Interviewer: The target is a Knr4/Smi1-like domain-containing protein from Pseudomonadota.

Target sequence: MKQDWERLEAWLRLNEAKTLADLNSPATTTAIQDLERRLGCSLPSGYIECLKIHAGQQGKAKWLFDGNEFLSLQNVILSWATWNDLLEDGDLEGSTAQSDKGIQAVWWSRGWIPFASNGGGDFLCLDMTPASGGRSGQVIEIFHDFPARKLVAPDFNSWFSNFVGSKLG

Starting binder sequence: LRLEALTVNPAGRVDMDELIRYLQDHLEQHPQYATPDAERSIRDMERAHQEAVARGRPRHILIRSAKFKLRHFRRRFLGQ

Here is the predicted structure of the unmutated complex.
């Protein structure tokens, strides 16, 4: 985690300095504990380690994750709560998902923690409530207008390392 | 802005142009919320809706997506 961030920050300094300046300060242990309490789950250690380096981005510059915003702690909660409202209001009743193996066949689950967004309603999430054959903390992609729920990576560390490798190229 | 207004129109369709105009008018009336990232969010909503329409997404999906986007916008940019 730390080594991947050092490489990424060196690249951003040379190529996307405004994005580097847009990154938030490290999350405190107290802020992460508050986040976990509000979500009702413990977060994967790799994601916590990531947030303790930068707690998302402000969202005012180019988004770090190539068209996906690295969500701040507040925007994780806001996105999660907004999805939960649709679930609670019955707006997702009768919706059938086409989920990859190991992902619940639902449109939304309270156990999916959004950490990145394209601004159009699509999210990368940590899946804390996988279906049979899935891994807790696996990275999934969900879409606002499409039933696919796609497995992207087996965990956050694998996802982040692949992102850094892809970006640095 | 009321979610019920988005789910019911005379033609029984989501009118994203009406939603966009409503949000733009609201930012004009309340300039303290008219930040560049709020304006970007409105453009992202429009683009995502246009793409879903072009892909032939069902009406009930378009309505649900508009509800999500409106609630999310209000929470993030309007303190609601």
């Amino acid at each position: 985690m730390k080594q991947d961030w050092e490489r990424l920050e060196a690249w951003l300094r040379l190529n996307e300095a405004k994005t580097l300046a847009d990154l938030n300060s490290p999350a405190t242990t107290t802020a992460i504990q508050d986040l976990e309490r509000r979500l009702g789950c413990s977060l994967p250690s790799g994601y916590i380690e990531c947030l303790k380096i930068h707690a998302g981005q402000q969202g005012k510059a180019k988004w770090l994750f190539d068209g996906n915003e690295f969500l701040s702690l507040q925007n994780v909660i806001l996105s999660w709560a907004t999805w939960n409202d649709l679930l609670e209001d019955g707006d997702l009743e009768g919706s059938t998902a086409q989920s990859d193996k190991g992902i619940q066949a639902v449109w939304w689950s309270r156990g999916w923690i959004p950490f990145a967004s394209n601004g159009g309603g699509d999210f990368l999430c940590l899946d804390m409530t996988p279906a049979s054959g899935g891994r807790s903390g696996q990275v999934i992609e969900i879409f606002h207008d499409f039933p696919a729920r796609k497995l992207v990576a087996p965990d956050f560390n694998s996802w982040f390392s692949n992102f850094v490798g892809s970006k640095l190229g | 802005l009321r979610l019920e207004a988005l789910t019911v129109n005379p033609a029984g369709r989501v009118d994203m142009d009406e939603l966009i105009r409503y949000l733009q008018d609201h930012l004009e009336q309340h300039p303290q919320y008219a930040t560049p990232d709020a304006e970007r969010s409105i453009r992202d909503m429009e683009r995502a809706h246009q793409e879903a329409v072009a892909r032939g997404r069902p009406r009930h999906i378009l309505i649900r997506s508009a509800k999500f986007k409106l609630r999310h916008f209000r929470r993030r940019f309007l303190g609601q």

Designer: All the structures and binding effects here are computed predictions, not measurements.

Interviewer: What happens on changing the binder's lysine 69 to phenylalanine?

Designer: Predicted affinity increases, and this mutant becomes the reference, the design that edits build on and are compared with. In the binder's third helix, lysine only grazes the target's Gly120 and His144, whereas phenylalanine rests against both and Gly121. Glycines leave the backbone exposed, which probably suits a flat ring, even though binder Ile61 loses contact with target Trp107.

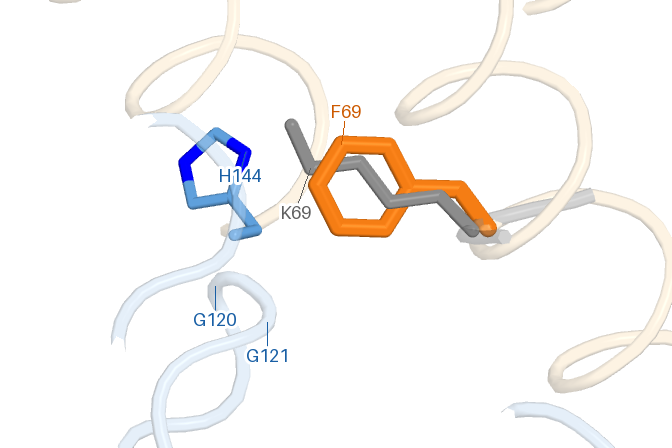
Lysine 69 to phenylalanine, with the old side chain gray, the new one orange, and target Gly120, Gly121 and His144 blue. Throughout, dashed lines are the polar contacts of just the one model drawn; the text counts only contacts that most of the models share.

Interviewer: And methionine 45 to leucine, in the second helix?

Designer: That is predicted to be very damaging, so methionine stays. It only brushes target Gly119, and leucine makes no lasting contact. Binder Asp44 also loses target Gly119, and binder Phe69 loses target His144, so the harm may be indirect.

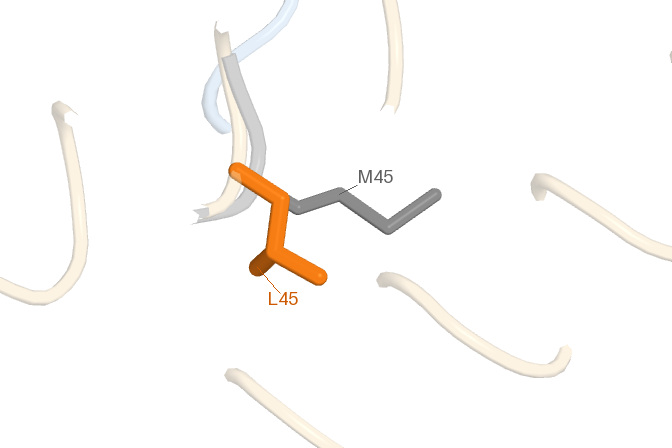
Methionine 45 to leucine, with no target residue near enough to draw.

Interviewer: What about leucine 62 to proline, in the second strand?

Designer: It is computed to be strongly favorable and joins Phe69 in the reference. Leucine has no stable partner, while proline sits against target Asp145, and binder Arg57 gains a salt bridge to target Asp122. Proline's rigid ring may set the backbone in a suitable shape, though second-helix contacts shift too.

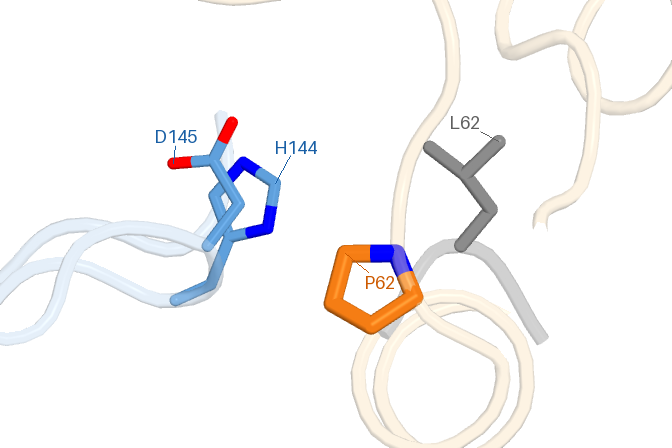
Leucine 62 to proline, beside target His144 and Asp145.

Interviewer: How does arginine 64 to tryptophan fare, in the third helix?

Designer: Predicted affinity is about unchanged, so the reference stands. Arginine lies against target Leu92, Ser95 and Trp107, hydrogen bonding to Ser95. Tryptophan keeps those neighbors and adds Gly94 but loses the bond, possibly an even trade.

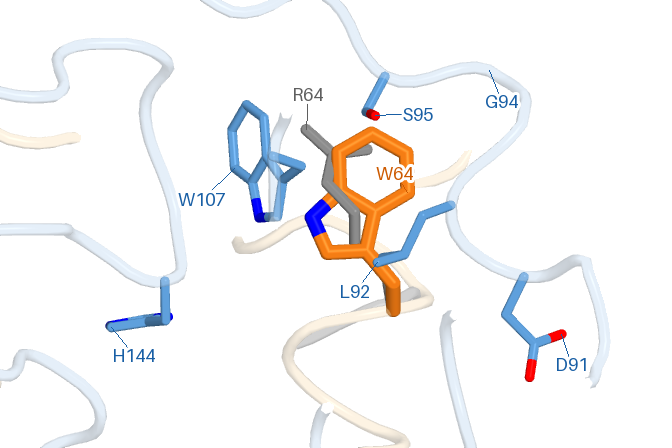
Arginine 64 to tryptophan, near target Leu92, Gly94, Ser95 and Trp107.

Interviewer: And lysine 67 to arginine, a turn along?

Designer: It is predicted to be harmless, without a gain, so lysine stays. Both touch target Asp91 and form a salt bridge with it, suggesting either positive group serves.

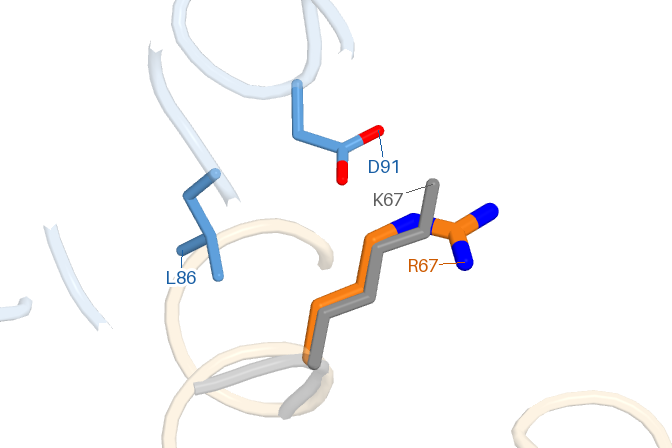
Lysine 67 to arginine, with target Leu86 and Asp91.

Interviewer: What does methionine 45 to threonine do?

Designer: It is computed to be neutral and is not kept. Threonine replaces a glancing contact with a hydrogen bond to the backbone of target Gly119. Since a small polar residue is tolerated, leucine's trouble may lie in its particular shape.

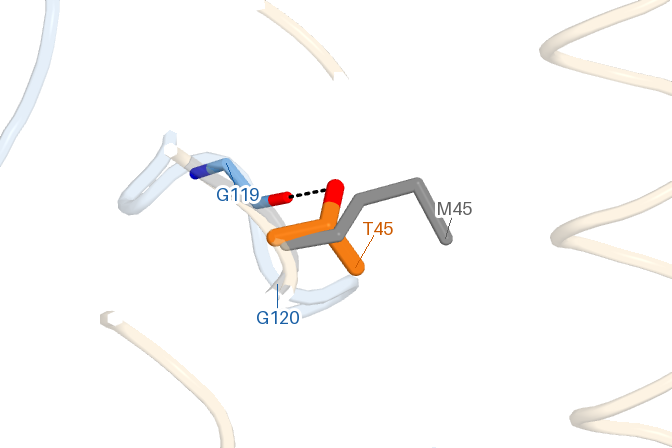
Methionine 45 to threonine, beside target Gly119 and Gly120.

Interviewer: How about arginine 64 to leucine?

Designer: This is expected neither to help nor to hurt, and arginine remains. Leucine retains target Leu92 and Trp107 and exchanges Ser95 for Trp83, while binder Phe68 loses target Leu86. These largely hydrophobic surroundings seem to accept a nonpolar side chain.

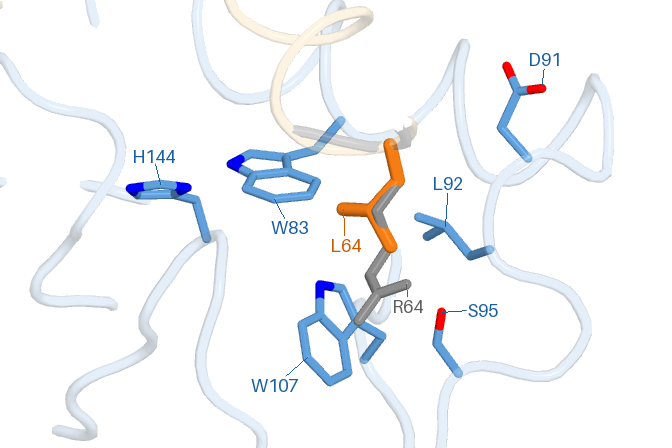
Arginine 64 to leucine, among target Trp83, Leu92, Ser95 and Trp107.

Interviewer: And arginine 57 to alanine, in a binder loop?

Designer: It is predicted to be tolerated, leaving the reference as it is. Arginine's salt bridges to target Asp122 and Asp145 go, as does its contact with Phe143, and alanine just skims Phe146. Binder Arg13 now pairs with target Asp145, which may compensate.

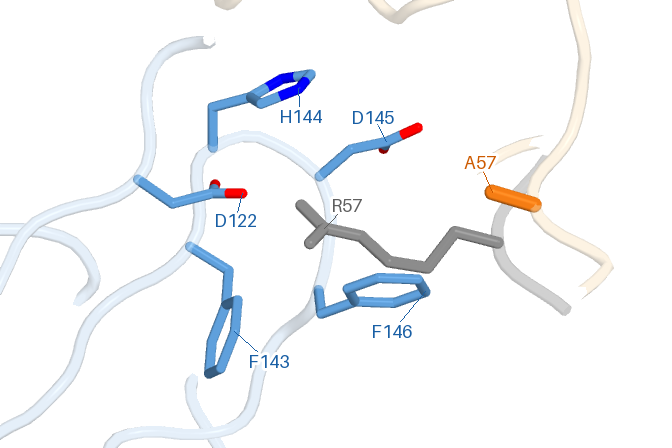
Arginine 57 to alanine, with target Asp122, Phe143, Asp145 and Phe146.

Interviewer: What of arginine 64 to valine?

Designer: Predicted affinity holds about level, and the edit is dropped. The short valine reaches only target Leu92, giving up Ser95 and Trp107. With tryptophan and leucine also tolerated, neither charge nor hydrogen bonding looks essential here.

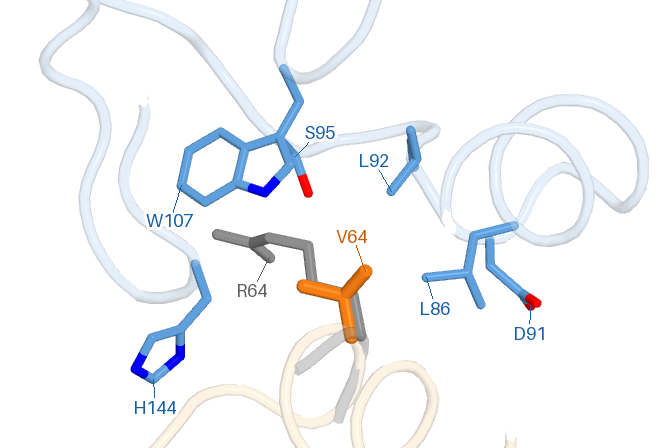
Arginine 64 to valine, near target Leu92, Ser95 and Trp107.

Interviewer: And arginine 47 to isoleucine, in the second helix?

Designer: The mutant is computed to be on a par with the reference, which stays. Arginine leans on target Trp63 and hydrogen bonds to the Asn118 backbone. Isoleucine has no persistent contact, so those interactions apparently add little.

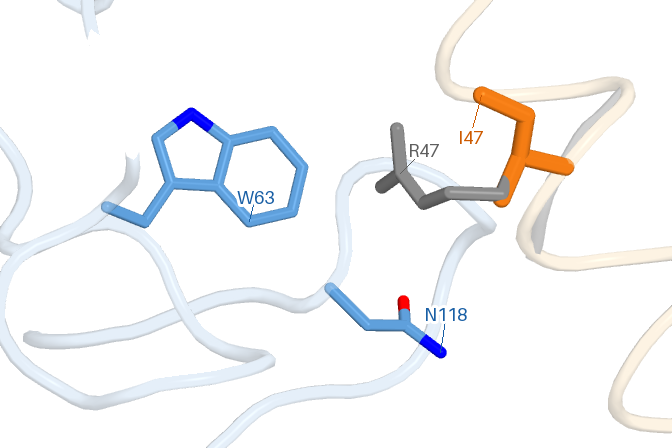
Arginine 47 to isoleucine, with target Trp63 and Asn118.

Interviewer: What happens with phenylalanine 68 to threonine, in the third helix?

Designer: Predicted affinity decreases sharply, so phenylalanine is retained. Its ring nestles among target Thr82, Trp83, Leu86 and Phe123, while threonine reaches only Leu86, probably leaving a hydrophobic pocket underfilled. Binder His72 also loses its hydrogen bond to target Ser79.

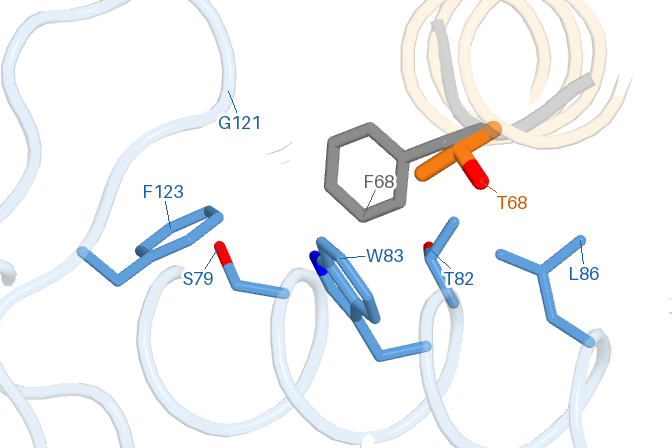
Phenylalanine 68 to threonine, among target Thr82, Trp83, Leu86 and Phe123.

Interviewer: And proline 62 to serine?

Designer: It is predicted to be harmless but no better, so proline stays. Serine replaces packing against target Asp145 with side-chain and backbone hydrogen bonds. That aspartate now pairs with binder Arg13 and Arg64 instead of Arg57. Proline and serine both engage it, unlike leucine, which may matter more than rigidity.

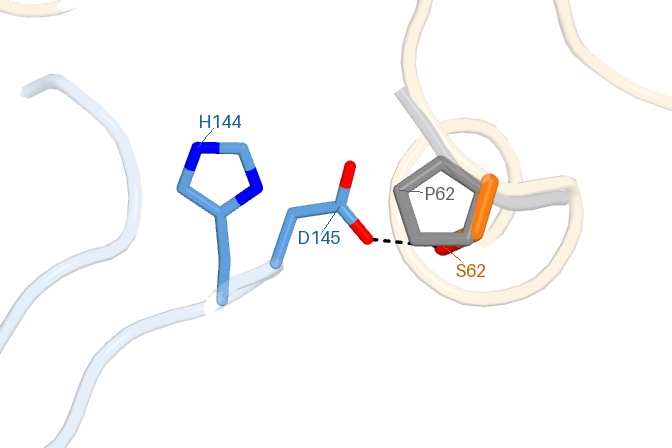
Proline 62 to serine, beside target His144 and Asp145.

Interviewer: How does arginine 71 to methionine fare, in the third helix?

Designer: Predicted affinity hardly moves, and arginine is kept. Methionine gives up target Leu86 and salt bridges to Asp89 and Asp91, touching Thr82 instead. Competition from water may make those bridges worth little.

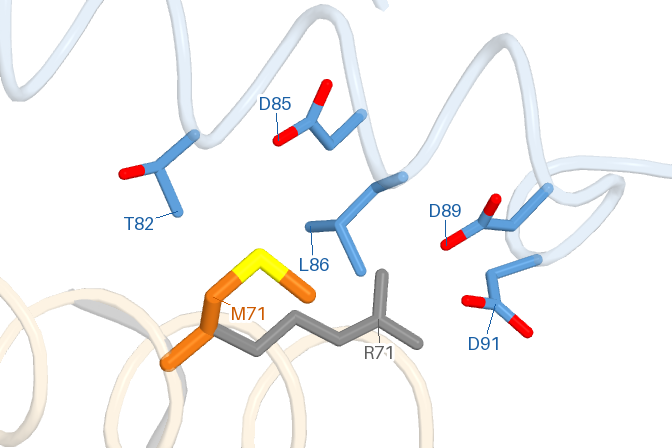
Arginine 71 to methionine, with target Thr82, Leu86, Asp89 and Asp91.

Interviewer: And serine 65 to threonine, in the same helix?

Designer: That is computed to be unfavorable, so serine remains. Both residues touch target His144 and hydrogen bond to its side chain and backbone. However, binder Phe69 loses its contact with that histidine, so the added methyl group may disturb a close fit.

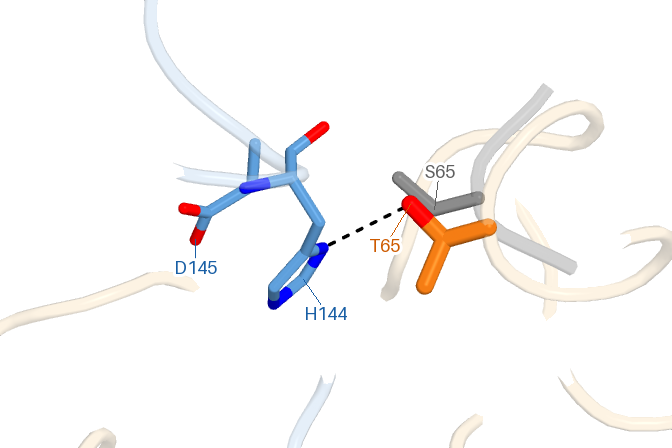
Serine 65 to threonine, beside target His144 and Asp145.

Interviewer: What about arginine 76 to glutamate, farther along that helix?

Designer: The charge reversal is predicted to be tolerated, without benefit, and is not adopted. Arginine scarcely reaches target Asn75 and Leu78, while glutamate settles against Leu78. Neither forms a salt bridge here, which may explain the indifference.

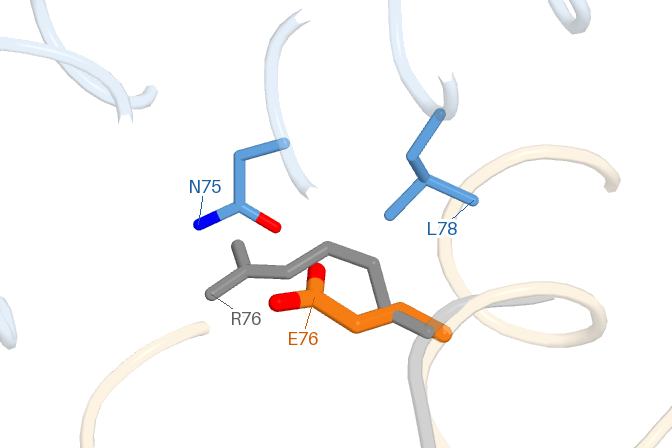
Arginine 76 to glutamate, near target Asn75 and Leu78.

Interviewer: And arginine 47 to threonine?

Designer: It is expected to make little difference, so the reference holds. Like isoleucine, threonine loses target Trp63 and Asn118. Binder Asp37 gains a salt bridge to target Lys60, and binder Arg40 bonds to the nearby target backbone, but isoleucine does as well without these.

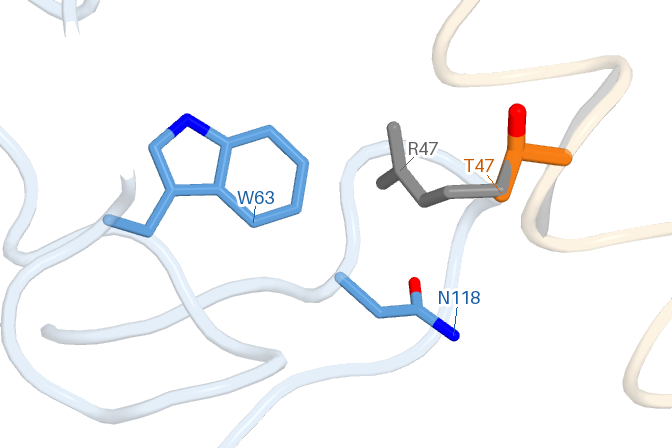
Arginine 47 to threonine, with target Trp63 and Asn118.

Interviewer: What does histidine 72 to leucine do, in the third helix?

Designer: It is computed to be neutral, and histidine stays. Both touch target Thr82, but leucine trades a hydrogen bond to Ser79 for hydrophobic contact with Leu78. This mixed surface seems to accept either chemistry.

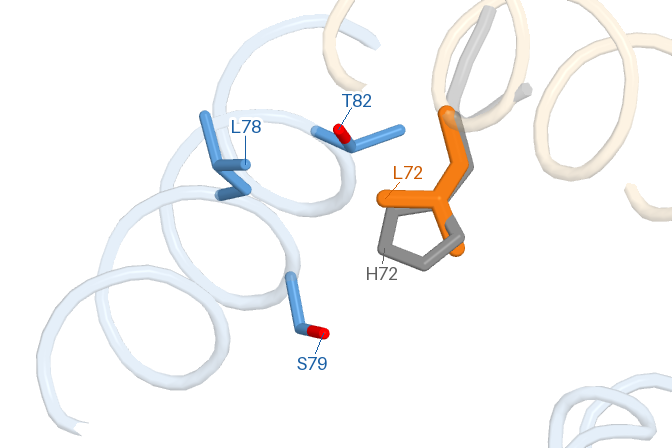
Histidine 72 to leucine, beside target Leu78, Ser79 and Thr82.

Interviewer: And aspartate 44 to asparagine, in the second helix?

Designer: Predicted affinity is much the same, so aspartate remains. Both similarly shaped residues lie against target Trp63, a contact that apparently needs no charge.

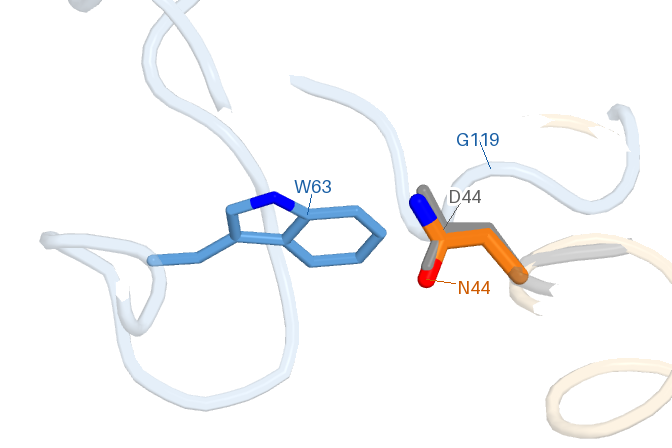
Aspartate 44 to asparagine, near target Trp63 and Gly119.

Interviewer: Which design comes out best overall?

Designer: The one combining lysine 69 to phenylalanine with leucine 62 to proline. Its predicted affinity is far above that of the start, and its interface is modelled with confidence.

Final binder sequence: LRLEALTVNPAGRVDMDELIRYLQDHLEQHPQYATPDAERSIRDMERAHQEAVARGRPRHIPIRSAKFFLRHFRRRFLGQ

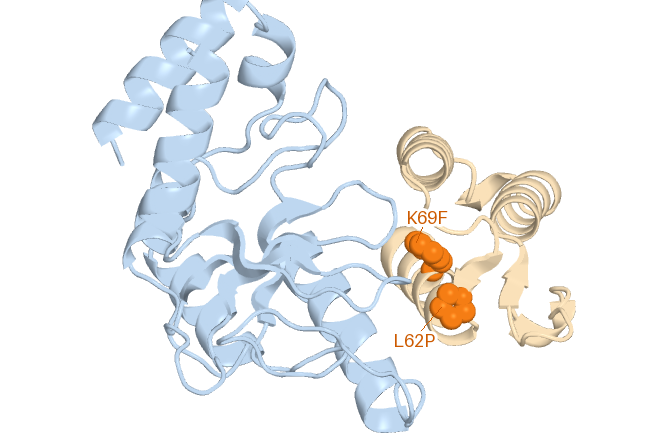
The final complex, with the target pale blue, the binder pale orange, and the changed side chains, Pro62 and Phe69, as orange spheres.

Interviewer: What does this target want from a binder?

Designer: The predictions favor two aromatic rings on the third helix: Phe68 in the pocket formed by target Thr82, Trp83, Leu86 and Phe123, and Phe69 against target Gly120, Gly121 and His144. They also favor a small serine at binder position 65, bonding to target His144, and proline or serine at 62, engaging target Asp145.

They disfavor threonine at binder positions 68 and 65, lysine at 69, and leucine at 62 or 45, although 45 accepts methionine or threonine. Positions 44, 47, 57, 64, 67, 71, 72 and 76 each tolerate the single edits tried, so predicted binding seems to depend more on close fit than on any one salt bridge.